# Nanobody substitutions against a phage helix-turn-helix protein

The surface this nanobody covered was a patch of helices and loops, with hydrophobic side chains lying among acidic and polar ones. It belonged to an HTH_XRE domain-containing protein from an uncultured Caudovirales phage, and the sequence used may represent just one domain. Nothing was tested at the bench, so every structure and every effect on binding described here is a computed prediction.

Target sequence: MTNLQEILDRHNIRHQDLAFMAGYTIRAVGQWKAGERPVPRSVQLLLKAIDDGRINEQWLAEKLRAYL

Starting nanobody: QVQLVESGGGSVQAGGSLRLSCAASGSTSSLRWVGWFRQAPGKEREGVAALNTRDGSTYYANSVKGRFTVSLDNAKNTVYLQMNSLKPEDTALYYCAATRAWTLFLEDPDSYDYWGQGTQVTVSA

Here is the predicted structure of the unmutated complex.
Amino acid sequence: MTNLQEILDRHNIRHQDLAFMAGYTIRAVGQWKAGERPVPRSVQLLLKAIDDGRINEQWLAEKLRAYL
Amino acid sequence: QVQLVESGGGSVQAGGSLRLSCAASGSTSSLRWVGWFRQAPGKEREGVAALNTRDGSTYYANSVKGRFTVSLDNAKNTVYLQMNSLKPEDTALYYCAATRAWTLFLEDPDSYDYWGQGTQVTVSA
Repeated sequence: MTNLQEILDRHNIRHQDLAFMAGYTIRAVGQWKAGERPVPRSVQLLLKAIDDGRINEQWLAEKLRAYL
Repeated sequence: QVQLVESGGGSVQAGGSLRLSCAASGSTSSLRWVGWFRQAPGKEREGVAALNTRDGSTYYANSVKGRFTVSLDNAKNTVYLQMNSLKPEDTALYYCAATRAWTLFLEDPDSYDYWGQGTQVTVSA
């Protein structure tokens, strides 16, 4: 939760991109940011993998192409 | 601010080659993606290729894979688009674009914050 905004700012990740890659709505991202709902564990792990440099947007875009 | 200036456009016969350049100036060290877009008359602007300036990863639209190559010269702050085996349908105004943002939508013009004026490419049959 407290780490969400820091990771988003560090990597310049926009809410629509987070929503899309996590399979949630932009409203859900807003609720996480506002503390109205907890950030799902799967989303926390995804953000950590990005922050640690284990995956990047080109790899993600390729894996998500079927959903674009 | 970032300024982008395209060059290298021109007229060429089908099967020919051109190399476009996109020279970047200003606060360029924080850029993350540089993309090439094109727009033919009466059509929407479409993404052609993109390059991540931090790790060198590249993306190509299916219509240009194997024919176009994007590359970066860090010393000159210049991104190139090498266009080979050109076809009449490649005729368009070509734009360079850049963003500081992490983005999954590499072909989406709305993902890019900085734009050049464009350079014309005309491929005759």

Numbering runs sequentially along each chain, without an antibody numbering scheme.

In the starting model, the binder's CDR3 lay across target residues from His11 to Met21 and from Glu57 to Leu64. CDR1 met the target's Glu57, while CDR2 reached its Asn56 and Gln58. Each trial made one substitution in the working design, meaning the best sequence up to that point, and was compared against it.

## Trial 1: R32Y

R32Y in CDR1 made the modelled interaction much weaker. The binder's Arg32 had formed a salt bridge with the target's Glu57, whereas the tyrosine variant could not be placed reliably on the target. Tyrosine can donate a hydrogen bond, but it has no positive charge to pair with a carboxylate, which probably accounted for the loss. Arg32 stayed.

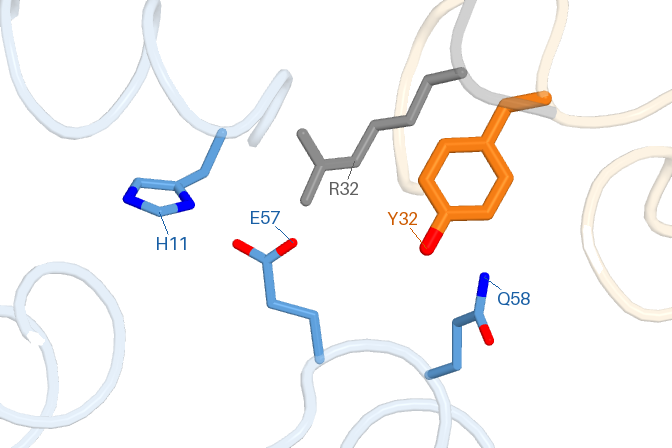
R32Y beside target His11, Glu57 and Gln58, with the old side chain in gray, the new one in orange and target residues in blue. Throughout, dashed lines are the polar contacts of just the one model drawn; the text counts only contacts that most of the models share.

## Trial 2: F105D

With F105D in CDR3, the modelled interaction weakened sharply. The binder's Phe105 had rested against the target's Asp17 and Phe20, and no dependable binding arrangement emerged without it. Aspartate removed the aromatic surface and would have brought a negative charge close to target Asp17. Either could have hurt, and the substitution was dropped.

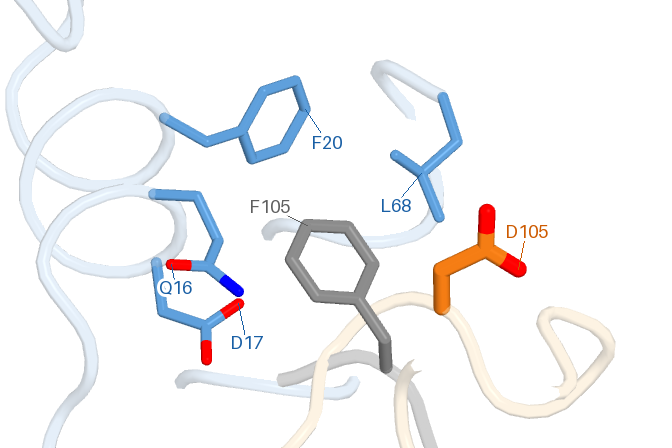
F105D with target Gln16, Asp17, Phe20 and Leu68.

## Trial 3: D110N

D110N, also in CDR3, left the modelled interaction essentially unchanged. Asparagine grazed the target's Arg14 just as aspartate had, although binder Leu104 lost its packing against target Leu64. Since the two side chains are similar in shape, the negative charge at position 110 appeared to contribute little, even with an arginine nearby. The working design was not replaced.

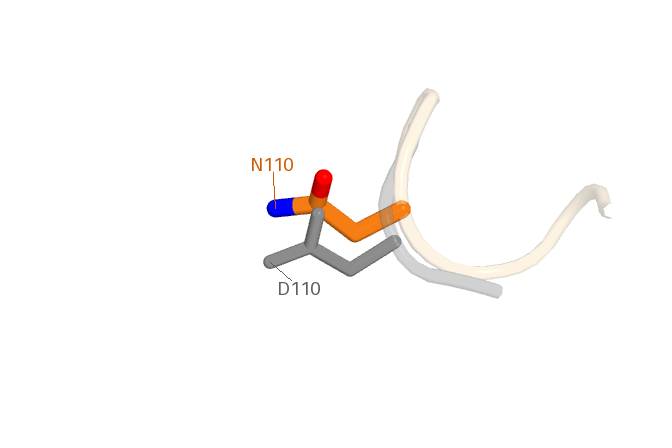
D110N, with no target residue near enough to be drawn.

## Trial 4: A101P

The modelled interaction became weaker with A101P in CDR3. The binder's Ala101 had only brushed the target's Asn12 and Arg14, yet the proline variant's position on the target was uncertain. Proline lacks an amide hydrogen and restricts backbone angles, so it may have distorted the stretch of loop that carried binder Trp102 and Leu104. Alanine was retained.

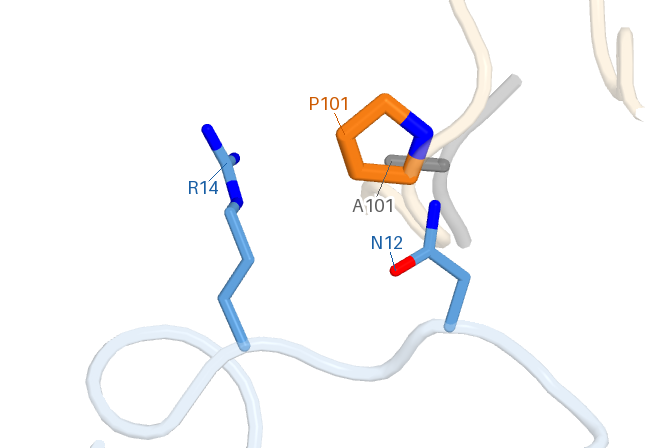
A101P near target Asn12 and Arg14.

## Trial 5: A101Q

A101Q made no appreciable difference to the modelled interaction. Glutamine kept the same faint contact with target Asn12 and Arg14. Elsewhere, binder Leu106 replaced Ser57 in packing against target Gln58, and backbone hydrogen bonds were lost from binder Trp102 to target Asn12 and from binder Leu104 to target Asp17.

Position 101 thus tolerated a longer side chain, which suggested that proline's trouble lay in its backbone constraint more than its size. Glutamine was not carried forward.

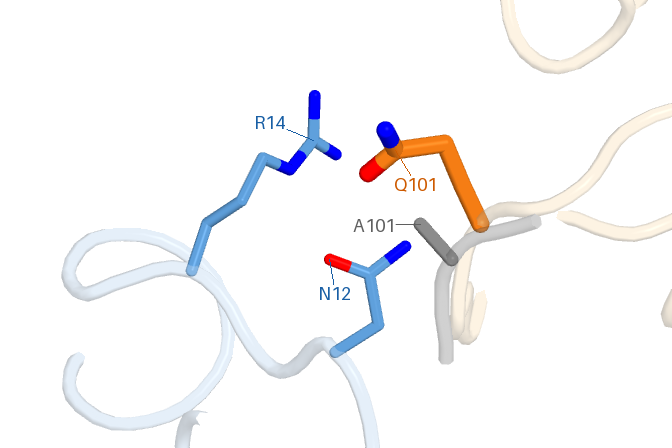
A101Q alongside target Asn12 and Arg14.

## Trial 6: T103Q

A large weakening of the modelled interaction followed T103Q in CDR3. The binder's Thr103 had made only glancing contact with the target's Asp17 and Glu57, and the variant yielded no trustworthy complex. Such light contacts did not explain so large an effect. Threonine's short, branched side chain may have helped shape the loop in a way that flexible glutamine could not, and it remained in place.

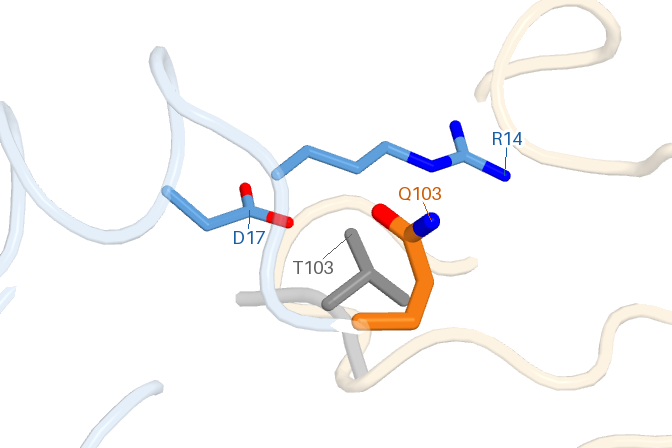
T103Q with target Arg14 and Asp17.

## Trial 7: T103Y

T103Y left the modelled interaction far weaker than that of the working design. Threonine's light touch on target Asp17 and Glu57 again gave way to an unresolved placement. Tyrosine kept a hydroxyl but carried it at the end of a bulky ring. With glutamine also disfavored, the simplest inference was that this position needed a compact residue, so Thr103 was kept.

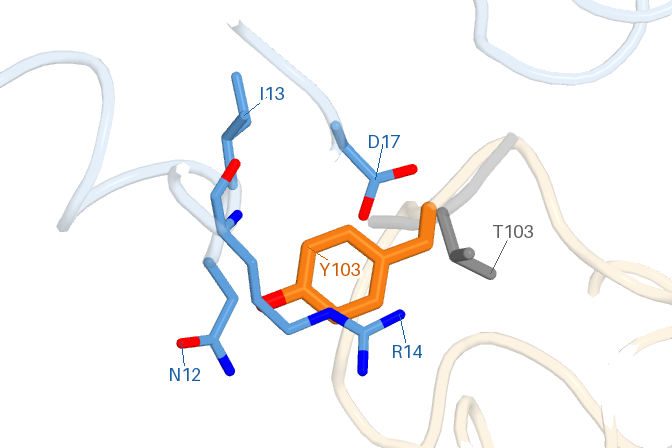
T103Y laid onto the earlier design's pose, with target Asn12, Ile13, Arg14 and Asp17.

## Trial 8: L104R

Under L104R in CDR3, the modelled interaction lost a great deal of strength. The binder's Leu104 had nestled against target Met21, Glu57, Leu60, Ala61 and Leu64, with its backbone hydrogen-bonded to Asp17. The arginine variant could not be docked with any certainty.

Although acidic residues bordered the site, its lining was mostly nonpolar. Burying a long, charged side chain there probably cost more than any salt bridge could repay. Leucine stayed.

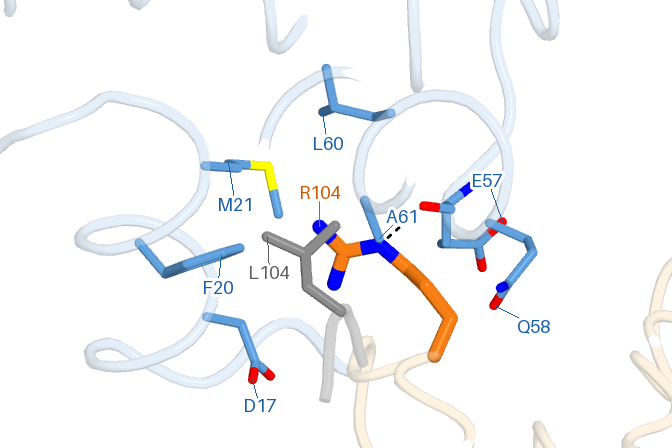
L104R among target Asp17, Phe20, Met21, Glu57, Gln58, Leu60 and Ala61.

## Trial 9: W102T

W102T in CDR3 greatly weakened the modelled interaction. The binder's Trp102 had packed against target His11, Ile13, Asp17, Met21, Glu57 and Leu60. It had also hydrogen-bonded to Glu57 and, backbone to backbone, to Asn12. No convincing arrangement was found with threonine, which was presumably too small to bridge the two stretches of target as the indole ring had. The substitution was discarded.

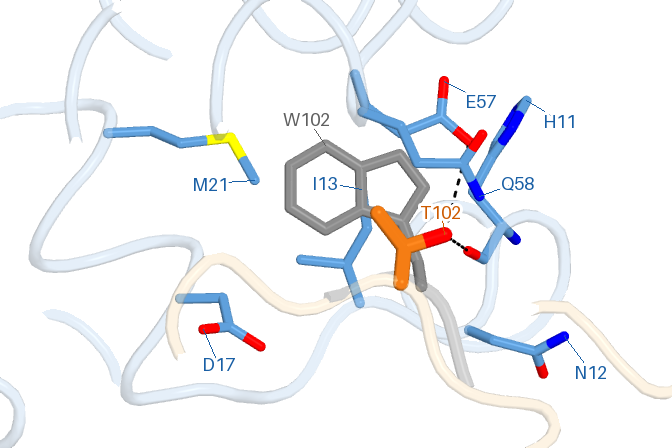
W102T with target His11, Asn12, Ile13, Asp17, Met21, Glu57 and Gln58.

## Trial 10: W33S

The modelled interaction was much weaker after W33S in CDR1. The binder's Trp33 had both packed against the target's Glu57 and hydrogen-bonded to it, while the serine variant had no well-defined placement. Serine can form hydrogen bonds too, but it likely lacked both the reach and the broad face needed here. Trp33 was retained.

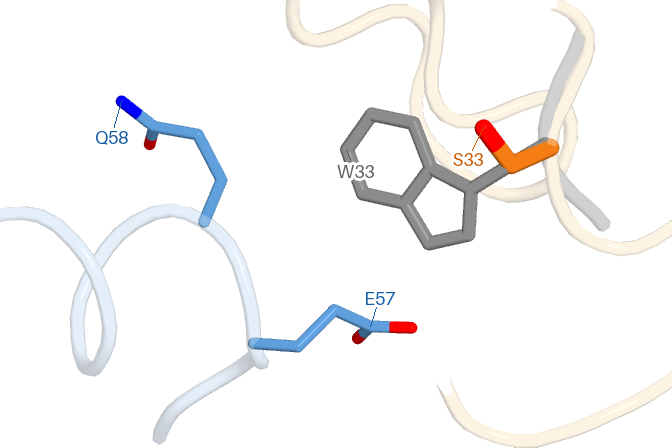
W33S laid onto the earlier design's pose, beside target Glu57 and Gln58.

## Trial 11: F105I

F105I produced a weaker modelled interaction, though the drop was smaller than with aspartate. In place of phenylalanine's packing on target Asp17 and Phe20, there was again no reliable picture of the complex. Isoleucine preserved hydrophobicity, which may have softened the loss, but it could not supply a flat ring. Both results at this position pointed toward an aromatic residue, and Phe105 stayed.

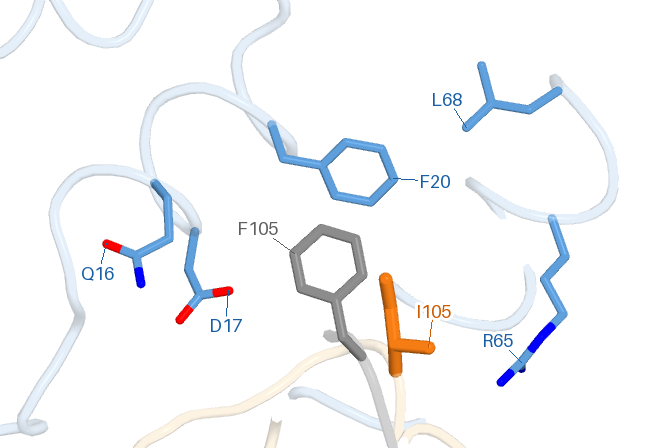
F105I with target Gln16, Asp17, Phe20, Arg65 and Leu68.

## Trial 12: D55P

D55P in CDR2 weakened the modelled interaction. The binder's Asp55 had hydrogen-bonded to the target's Asn56, and the proline variant's binding geometry was left in doubt. Proline removed the polar side chain and constrained the loop at the same time, so the two possible causes could not be separated. The starting sequence remained the working design.

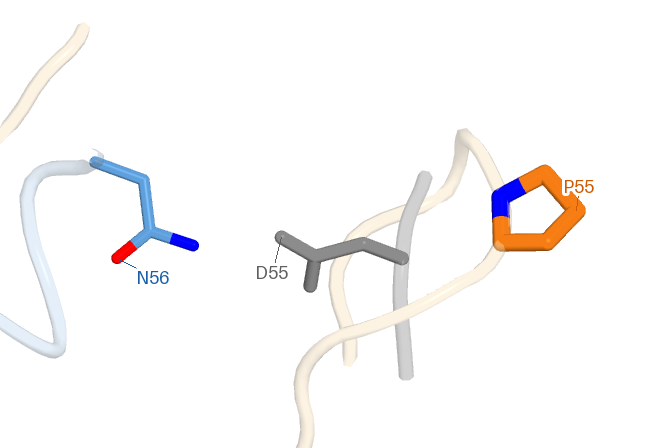
D55P next to target Asn56.

## Trial 13: Y59W

With Y59W in CDR2, the modelled interaction grew stronger. The binder's Tyr59 had just grazed the target's Arg65, whereas tryptophan made no consistent contact with the target, and binder Leu104 lost its packing on target Leu64. These contacts did not explain the gain. The larger ring may have helped support the binder's own loops, but that was only a possibility. Y59W entered the working design.

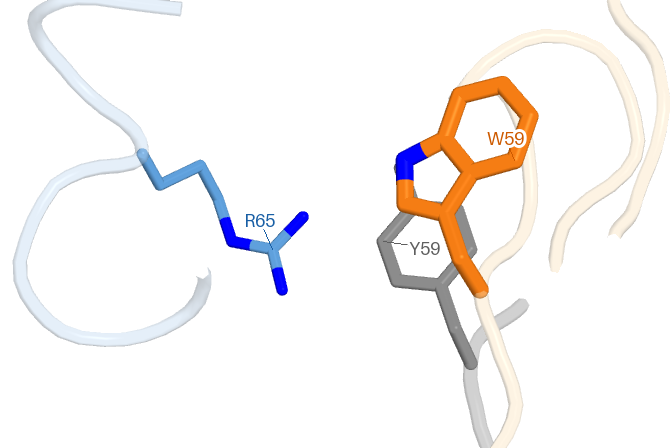
Y59W near target Arg65.

## Trial 14: D110Y

Adding D110Y to the design carrying Y59W made the modelled interaction weaker. Aspartate's marginal contact with target Arg14 disappeared, and tyrosine found no lasting partner on the target. Binder Leu104 regained its packing against target Leu64, but that did not offset the loss. Because neutral asparagine had been tolerated, tyrosine's bulk was a likelier cause than the missing charge. It was not kept.

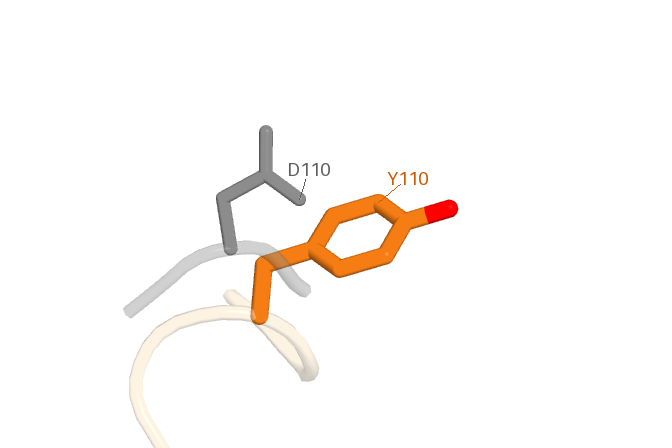
D110Y, with no target residue within drawing range.

## Trial 15: D110P

The modelled interaction strengthened with D110P. Proline skimmed target Arg14 much as aspartate had, so its direct contacts offered no explanation. One plausible reading was that this part of CDR3 accepted compact residues and benefited from proline's restricted backbone, which would also fit the asparagine and tyrosine results. The working design now carried Y59W+D110P.

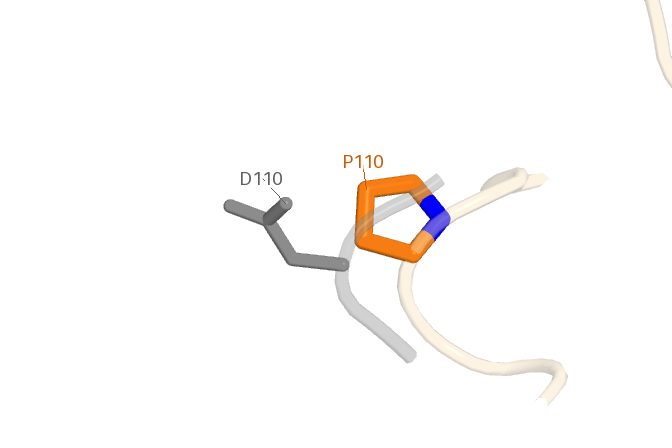
D110P, with no target residue close enough to appear.

## Trial 16: W59Y

W59Y, which restored the original tyrosine, weakened the modelled interaction. Tyrosine resumed its faint contact with target Arg65, where tryptophan had made no stable contact. A hydrogen bond present in the working design, from binder Thr99 to target Arg14, was lost. The binder's framework Lys65 also no longer sat near the like-charged target Arg65, with no net benefit.

The reversal showed that tryptophan was still favored alongside Pro110, probably through an indirect effect on how the binder sat. Trp59 stayed in the binder.

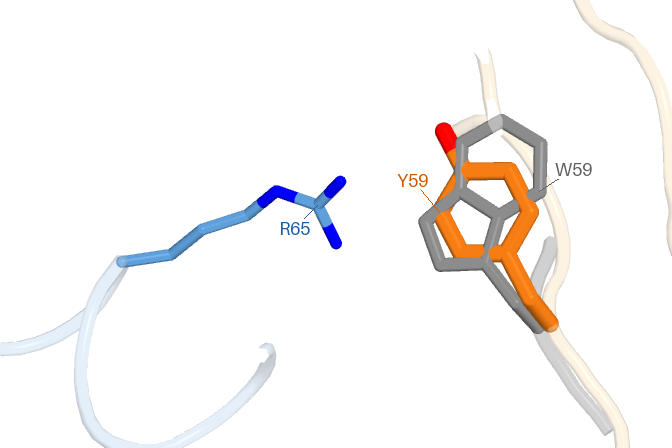
W59Y beside target Arg65.

## Trial 17: S57N

The modelled interaction held about steady with S57N in CDR2. Asparagine packed against the target's Gln58 as serine had, suggesting that either small polar residue suited this spot. The close approach of binder Lys65 to target Arg65 disappeared, but easing that possible repulsion brought no clear gain. Serine was retained.

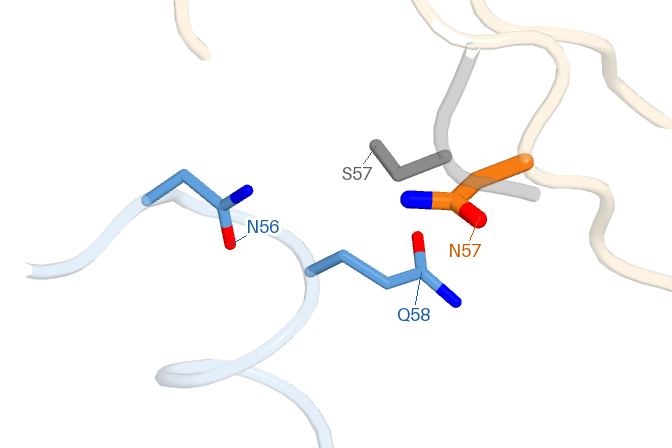
S57N with target Asn56 and Gln58.

## Trial 18: E107R

E107R in CDR3 gave a stronger modelled interaction. The binder's Glu107 had made no persistent contact with the target, while arginine lightly touched Leu68, the last residue of the target sequence. That touch alone hardly explained the gain. Reversing the charge may have suited a site containing target Asp17 and Glu57, although the arginine showed no salt bridge. E107R joined the working design.

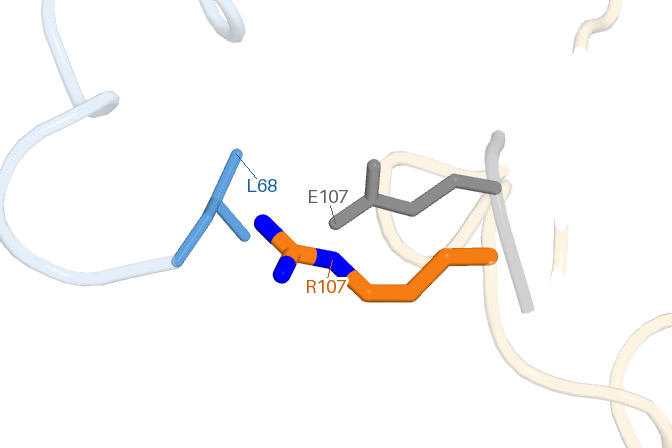
E107R near target Leu68.

## The final design

The best design overall was Y59W+D110P+E107R, with a modelled interaction far stronger than that of the starting nanobody and a confidently predicted interface.

Final sequence: QVQLVESGGGSVQAGGSLRLSCAASGSTSSLRWVGWFRQAPGKEREGVAALNTRDGSTWYANSVKGRFTVSLDNAKNTVYLQMNSLKPEDTALYYCAATRAWTLFLRDPPSYDYWGQGTQVTVSA

Compared with the start, CDR3 engaged the target's Arg14 more fully, through a hydrogen bond from binder Thr99, packing by Ala101, a backbone hydrogen bond from Ser111 and a salt bridge from Asp113. Binder Thr103 now hydrogen-bonded to target Asp17. Binder Leu104 shifted from target Met21 and Leu64 toward Phe20 and Leu68, and binder Phe105 also reached target Gln16 and Leu68. Binder Trp102 kept its packing but lost its hydrogen bond to target Glu57. None of these contacts came from a substituted residue, which suggested that the gains were largely indirect.

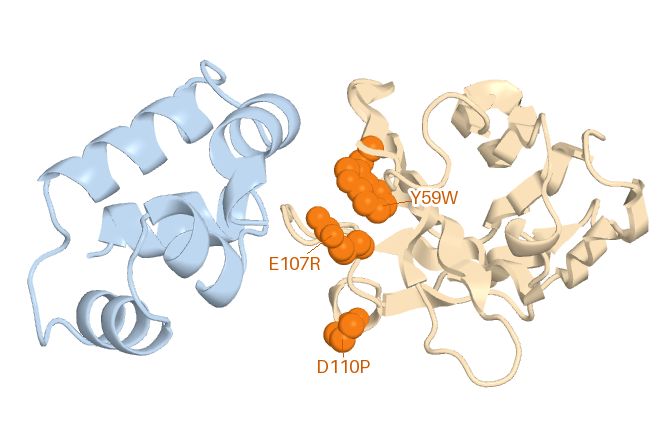
The whole final complex, with the target in pale blue, the binder in pale orange and the side chains that differ from the start as orange spheres.

## What this target wants from a binder

The predictions favored a hydrophobic CDR3 core: a large aromatic at binder position 102 spanning target Ile13, Met21 and Leu60, a nonpolar leucine at 104 against target Leu60 and Ala61, and an aromatic ring at 105 against target Phe20. A compact threonine was preferred between them at 103.

Around that core, the models favored polar partners. Binder Arg32 and Trp33 supplied charge, packing and hydrogen bonding to target Glu57, and binder Asp55 paired with target Asn56. At the margins, tryptophan at binder position 59, arginine at 107 and proline at 110 each strengthened predicted binding with little direct contact.

The predictions argued against shrinking binder Trp33 or Trp102, replacing Arg32 with tyrosine, putting arginine at 104, or giving up the ring at 105. They also disfavored larger residues at 103, tyrosine at 110, and proline at 55 or 101.